Mutating a minibinder against a PepSY domain-containing protein

The target is a bacterial PepSY domain-containing protein.

Target sequence: MKHILTAAALMLASGLASAAADCPKAPQNQWLPVLEMQKKIVNEYGFAIKRFVTDGNCYEIYGWGLNEAKTKFVEVEVYFNPVTGAIVKKKARD

Starting binder sequence: MISEEELEKALKKLKERLKGIDDLDEIRDVVYDFLTKVVDPDMPELAARSRARAIKRLVKLHRGDPKRAVRLAEESLREQIREFRASQ

The predicted pose of the binder on its target:
């Protein structure tokens, strides 16, 4: 699990092949209603929302999430699978 | 939009009020009212609600140390308000 994973991590660092930023294509009638998605973001994931948008096949927020120490919120950008509400990609700013 | 001096006075007053609240839902509601009635009456509803909820969560996580919980809540709220005002 040590050095072979480093080579795989390097390929993941190329970023271009990362479909993790891509949400699965789904008809919009299968998407969680916007209110239900927003409730999940705030109540289950615990993010504060600055802006909520759709971005391609994803729901997306710009907002704030708890730091690792759970002592303050830091800026985040998070993409969600709109059918399941699962996090597809999370970028912490700073 | 209120002045920085007025905001600081209001945050001090909020911090004292939060010290007296045990009910987490009341904390959320007090923070929401502060954001929408004191900080900026035009703050988007989603932004105000989610930030109030975030502060409630922070207080819940630190319930074992009430003084620290209130301090962290006020510090986080202050930082979030500064970010909000800067983005206007």
């Amino acid at each position: 699990m040590k050095h072979i994973l480093t080579a795989a991590a390097l390929m993941l660092a190329s970023g271009l092949a990362s479909a993790a930023a891509d949400c699965p294509k789904a008809p919009q009638n299968q998407w969680l209603p916007v209110l239900e998605m927003q409730k999940k973001i705030v109540n289950e994931y615990g993010f504060a929302i600055k802006r909520f948008v759709t971005d391609g096949n994803c729901y997306e927020i710009y907002g704030w999430g708890l730091n690792e120490a759970k002592t303050k919120f830091v800026e985040v950008e998070v993409y969600f699978n709109p059918v399941t509400g699962a996090i597809v990609k999370k970028k912490a700013r700073d | 939009m209120i002045s920085e001096e007025e905001l600081e006075k209001a945050l001090k007053k909020l911090k004292e009020r939060l010290k007296g609240i045990d009910d987490l839902d009341e904390i959320r509601d007090v923070v929401y009212d502060f954001l929408t009635k004191v900080v900026d009456p035009d703050m988007p509803e989603l932004a105000a609600r989610s930030r109030a909820r975030a502060i409630k969560r922070l207080v819940k996580l630190h319930r074992g140390d009430p003084k620290r919980a209130v301090r962290l809540a006020e510090e986080s709220l202050r930082e979030q308000i500064r970010e909000f005002r800067a983005s206007q």

All structures and binding outcomes here are computed predictions, not measurements.

1. Is the binder weaker or stronger with R53E/I55M? Much stronger, by prediction. On binder helix 3, E53 keeps arginine's contact with target V42 but loses its hydrogen bond to target N43, while M55 reaches target F73, which isoleucine does not steadily touch. Binder R57 and S76 gain hydrogen bonds to the target backbone at V42 and F73, respectively. Flexible methionine may suit the aromatic ring, though neither mutation is tested alone. This design becomes the current lead.

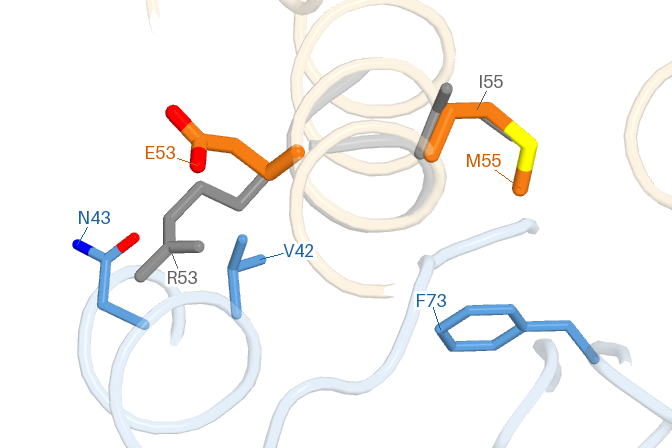
R53E/I55M beside target V42, N43 and F73, with old side chains gray, new ones orange and target residues blue. Throughout, dashed lines are the polar contacts of just the one model drawn; the text goes by what most predictions agree on, which may be fewer bonds.

2. What is the verdict on L72M? Detrimental to predicted binding. Leucine and methionine both rest against target T71 from binder helix 4, so the contacts do not explain the difference. Branched, less flexible leucine may simply fit more snugly. The current lead keeps L72.

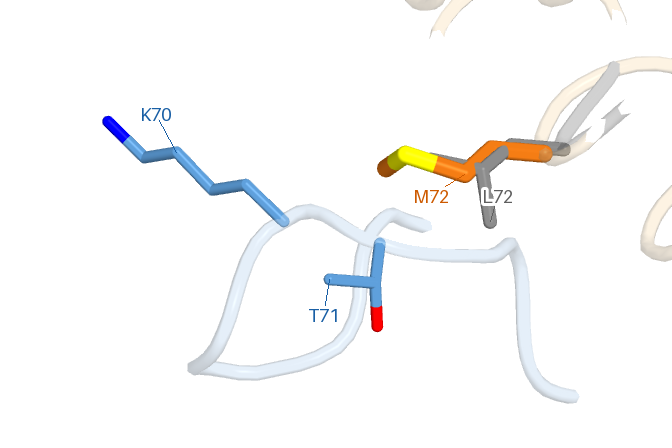
L72M beside target K70 and T71.

3. Does H62E/L72W affect binding? It seems to: modelled binding weakens sharply. In the current lead, H62 hydrogen-bonds to the backbone of target K70 and L72 touches target T71, whereas the mutant cannot be placed reliably. Glutamate cannot donate a hydrogen bond as histidine can, and tryptophan may crowd this target loop, so either could be responsible. Both are dropped.

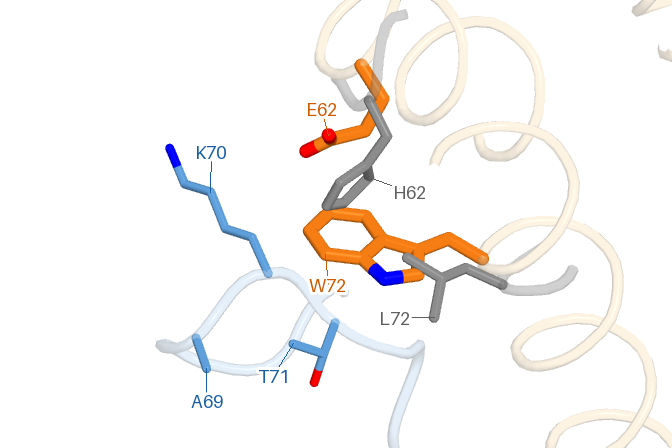
H62E/L72W beside target A69, K70 and T71.

4. What is Q80I likely to do to binding? The prediction is a large enhancement. On binder helix 4, both side chains lie against target W64, but isoleucine offers a wholly nonpolar surface that probably suits the indole ring better than glutamine's amide does. Nearby, binder E83 stops packing against target E75, though their negative charges stay close. Q80I joins the current lead.

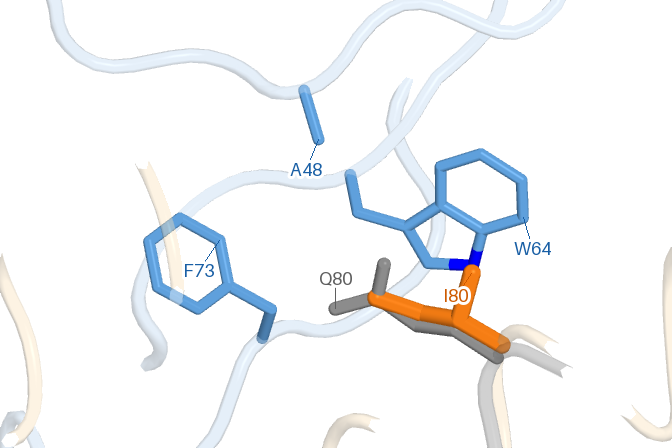
Q80I beside target A48, W64 and F73.

5. Does H62N/E83Q help or damage binding? Predicted binding suffers badly, and no dependable bound arrangement emerges. The mutations replace the histidine that bonds to the backbone of target K70 and the glutamate that pairs with target K50 and touches target W64. Asparagine may be too short to stand in for histidine, but this design alone cannot separate the two effects. The current lead stands.

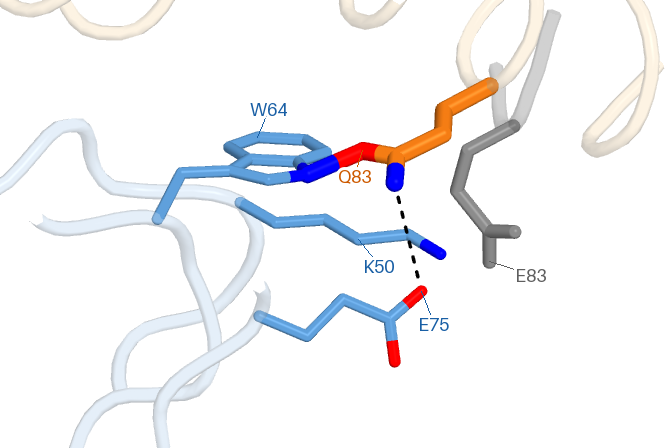
E83Q beside target K50, W64 and E75.

6. Is the binder weaker or stronger with E79D/E83Q? Stronger, as modelled. On binder helix 4, the shorter D79 preserves the salt bridge to target K72. Q83 gives up the bridge to target K50, but hydrogen-bonds to target W64 and meets target E75 without charge repulsion. Binder F84 also settles against target K50 and W64. Both mutations enter the current lead. Since E83Q is compatible with a gain here, H62N looks the likelier cause of the loss in design 5.

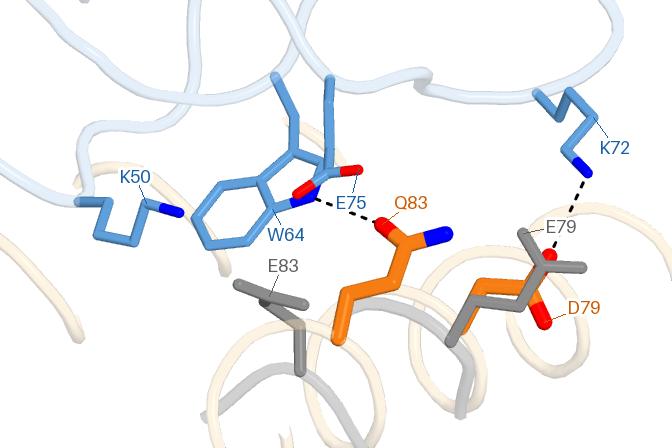
E79D/E83Q beside target K50, W64, K72 and E75.

7. What is the verdict on M55F/L61D? Highly detrimental in the prediction, which leaves the binder's placement uncertain. In the current lead, M55 touches target F73 and L61 lies against target L66 and K70. Aspartate puts a charge where leucine supplies nonpolar surface, and rigid phenylalanine may not fit where methionine does. Either could explain the loss, and neither is kept.

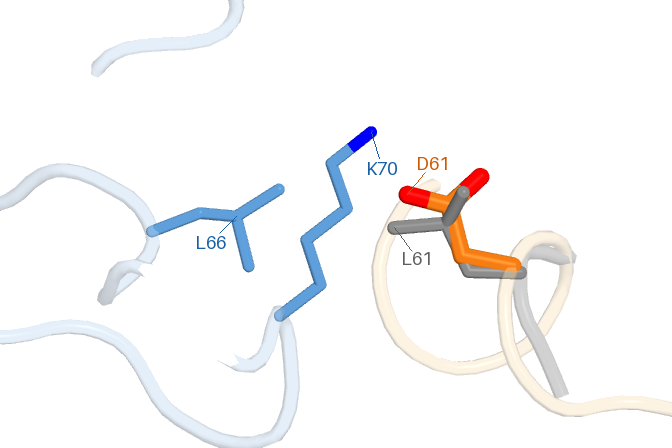
L61D, overlaid on the earlier design's pose, beside target L66 and K70.

8. Does L58I affect binding? It appears to: computed binding weakens. From binder helix 3, leucine spans target T71 and F73, while isoleucine retains only F73. Moving the branch closer to the backbone seems to spoil that fit, and a new contact between binder R57 and target L66 does not compensate. L58 stays.

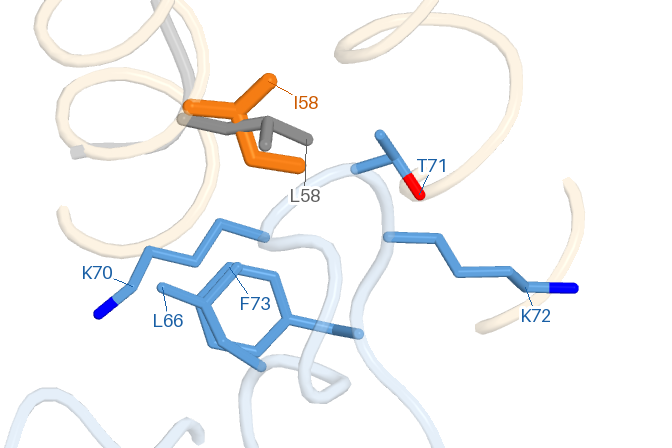
L58I beside target L66, T71 and F73.

9. What is S50A/Q83F likely to do to binding? It is expected to diminish it greatly. Binder S50 normally sits among target V42, A48 and I49, hydrogen-bonding to the I49 backbone. The mutant docks differently, with A50 against target L66 and F73, while F83 loses glutamine's contacts with target W64 and E75 and finds no stable partner. Removing two hydrogen-bonding side chains may let the binder slip. Both mutations are discarded.

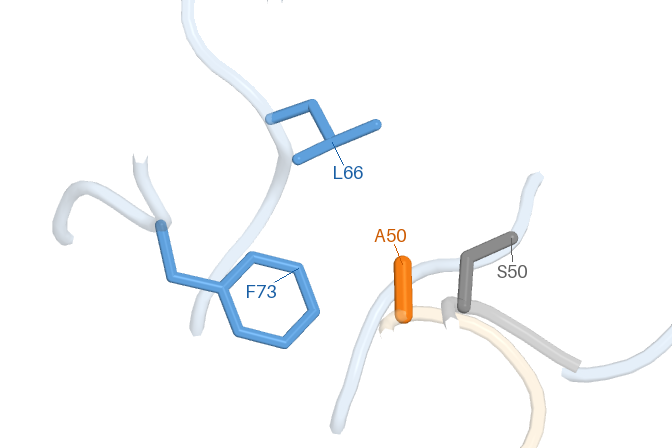
S50A beside target L66 and F73, with the old binder overlaid on the variant's pose.

10. Does R51L/A54F help or damage binding? Modelled binding suffers heavily. On binder helix 3, L51 still touches target W64 and adds target A48, but lacks arginine's hydrogen bond to the backbone of target I49. Alanine at 54 touches only target F73, whereas phenylalanine also spreads over target G46 to A48, G65 and L66. Its bulk may displace the helix, since binder S50 loses packing with target I49 and binder L58 leaves target T71. The current lead is unchanged.

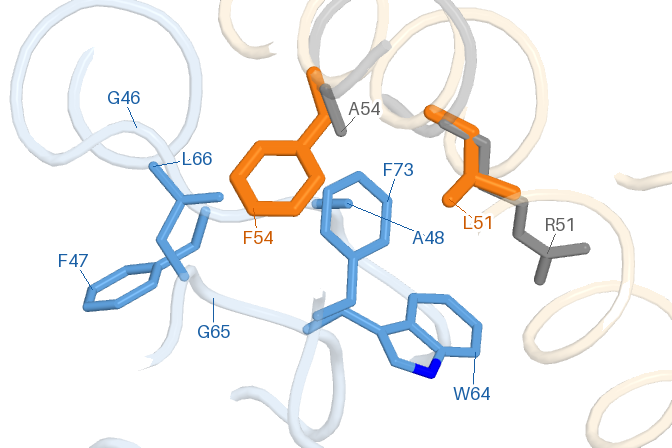
R51L/A54F beside target A48, W64, L66 and F73, with the old binder overlaid on the variant's pose.

11. Is the binder weaker or stronger with S50A alone? Far weaker, by prediction, with no reliable placement on the target. Alanine lacks only serine's hydroxyl, so the hydrogen bond to the backbone of target I49 is probably an anchor. This mutation could by itself account for the loss in design 9. S50 is retained.

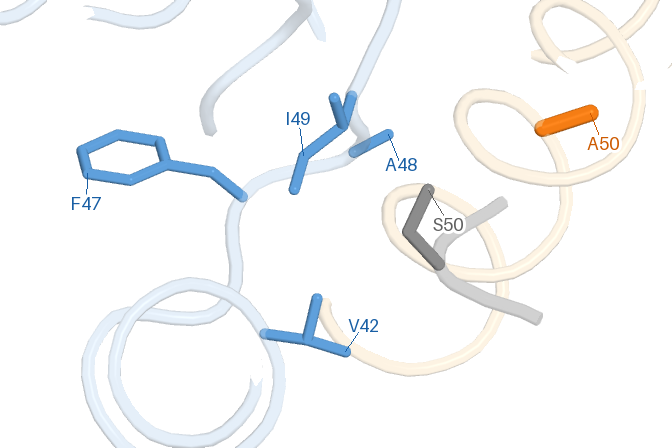
S50A, overlaid on the earlier design's pose, beside target V42, A48 and I49.

12. What is the verdict on R57Y? Strongly detrimental to computed binding. On binder helix 3, tyrosine keeps the contact with target G46 and adds target L66, but arginine's hydrogen bond to the backbone of target N43 disappears. Binder S76 also loses its packing against target K72. Added contacts, including binder A54 with target A48, apparently cannot replace a long, flexible hydrogen-bond donor. R57 stays.

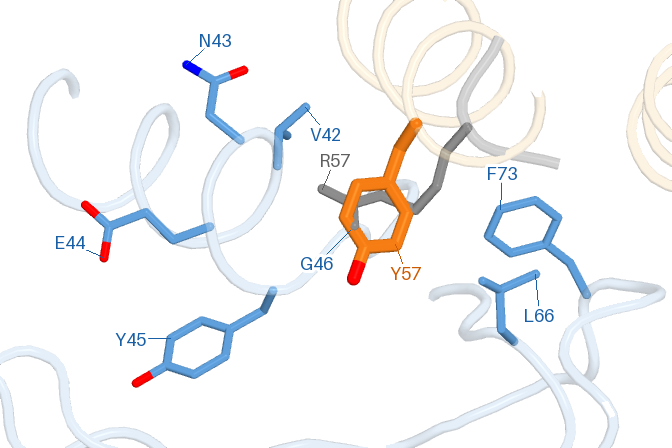
R57Y beside target N43, G46 and L66.

13. Does L46F/E53I affect binding? It seems to: predicted binding weakens. On binder helix 3, F46 keeps leucine's contacts with target Q38 and I49 and adds target V42, which I53 touches just as glutamate does. Binder R57 shifts its hydrogen bond from the backbone of target N43 to that of V42 and leaves target G46. Crowding around V42 may be responsible, though the contacts give no clear cause. Neither mutation is kept.

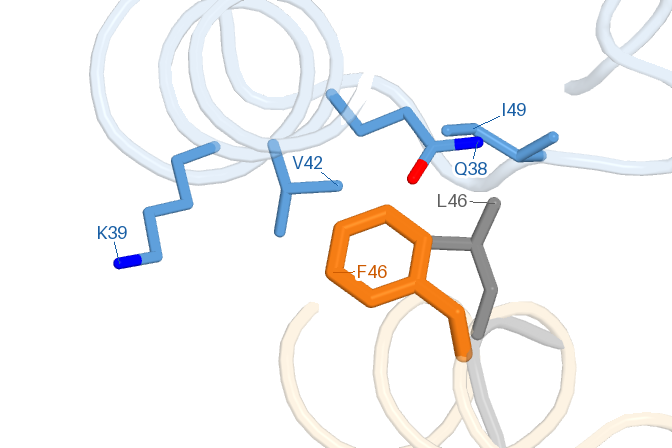
L46F beside target Q38, V42 and I49.

14. What is A47L/L61F likely to do to binding? Diminish it, according to the prediction. Binder A47 only grazes target I49, whereas L47 reaches target W64, and F61 keeps leucine's partners, target L66 and K70. Between them, binder R51 loses its bond to target I49, M55 leaves target F73, and L58 trades target T71 for L66. The larger side chains may nudge helix 3 out of position. The current lead stands.

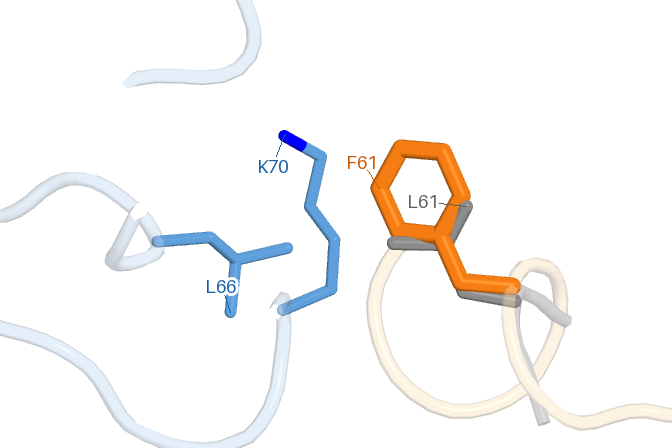
L61F beside target L66 and K70.

15. Does S50H/S87A help or damage binding? Computed binding suffers greatly, and the binder sits differently. H50 abandons the backbone of target I49 for that of G46 and lies against target G65, L66 and F73. A87, on binder helix 4, loses only a glancing contact with target K50. The likelier cause is therefore histidine being too large for serine's site. Both mutations are dropped.

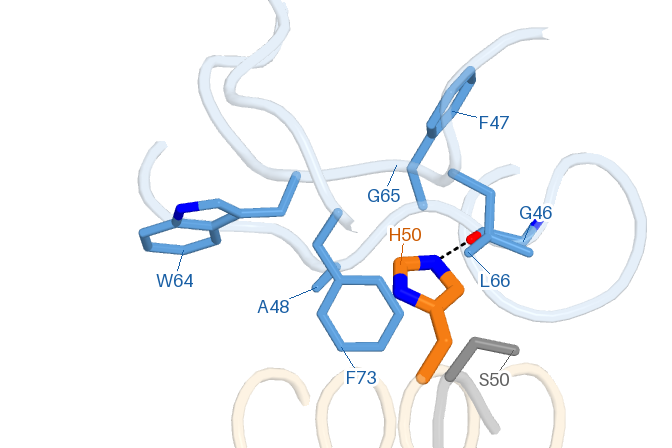
S50H beside target G46, G65, L66 and F73, with the old binder overlaid on the variant's pose.

16. Is the binder weaker or stronger with E53A/D79L? Much weaker, as modelled. Alanine scarcely reaches target V42, against which glutamate rests, and leucine cannot form aspartate's salt bridge with target K72. Binder F84 also leaves target W64, although binder I80 gains target F73. Lost reach and lost charge pairing may both contribute, and neither mutation is kept.

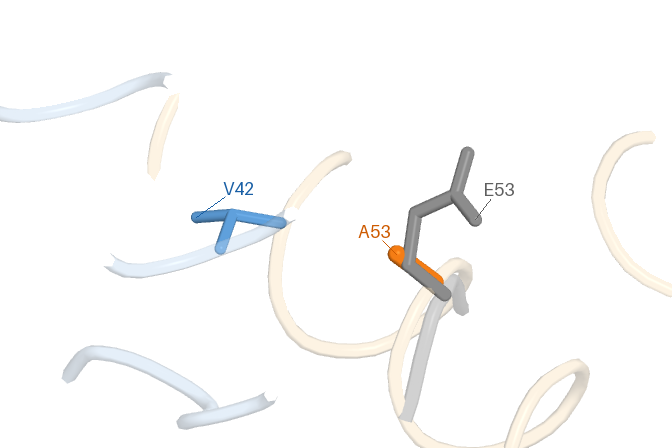
E53A beside target V42.

The best overall is design 6, which carries R53E/I55M/E79D/Q80I/E83Q and is predicted to bind far better than the starting binder.

Final sequence: MISEEELEKALKKLKERLKGIDDLDEIRDVVYDFLTKVVDPDMPELAARSRAEAMKRLVKLHRGDPKRAVRLAEESLRDIIRQFRASQ

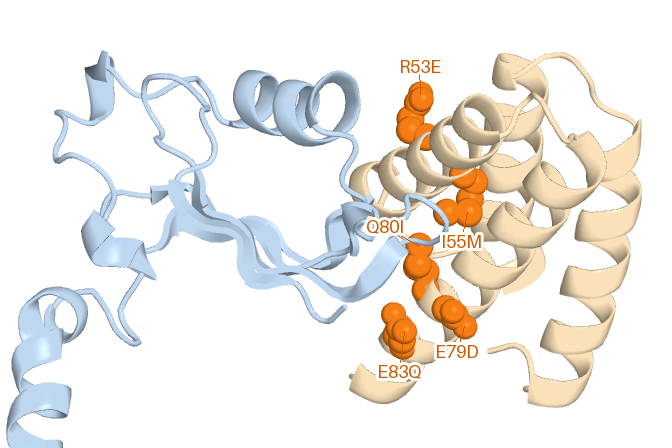
The final complex, with the target pale blue, the binder pale orange and side chains that differ from the start as orange spheres.

The predictions favor a binder whose helices 3 and 4 combine hydrogen bonds to the target backbone with closely fitted nonpolar packing. Single mutations give the firmest evidence: small, polar serine at 50 for the backbone of target I49, arginine at 57 for the backbone around target N43, leucines at 58 and 72 against target T71, and nonpolar isoleucine at 80 against target W64.

Paired mutations suggest, less firmly, keeping binder R51 and H62 as backbone partners, M55 against target F73, and E53 long enough to reach target V42. They also favor an acidic residue at 79 facing target K72 and neutral glutamine at 83 beside target E75.

The predictions argue against removing those backbone bonds, placing an acid at binder position 61, or adding bulk along helix 3 at 46, 47, 50 or 54. Every design that introduces an aromatic side chain fares worse, even where the ring touches more of the target, so preserving the fit appears to matter more than adding contacts.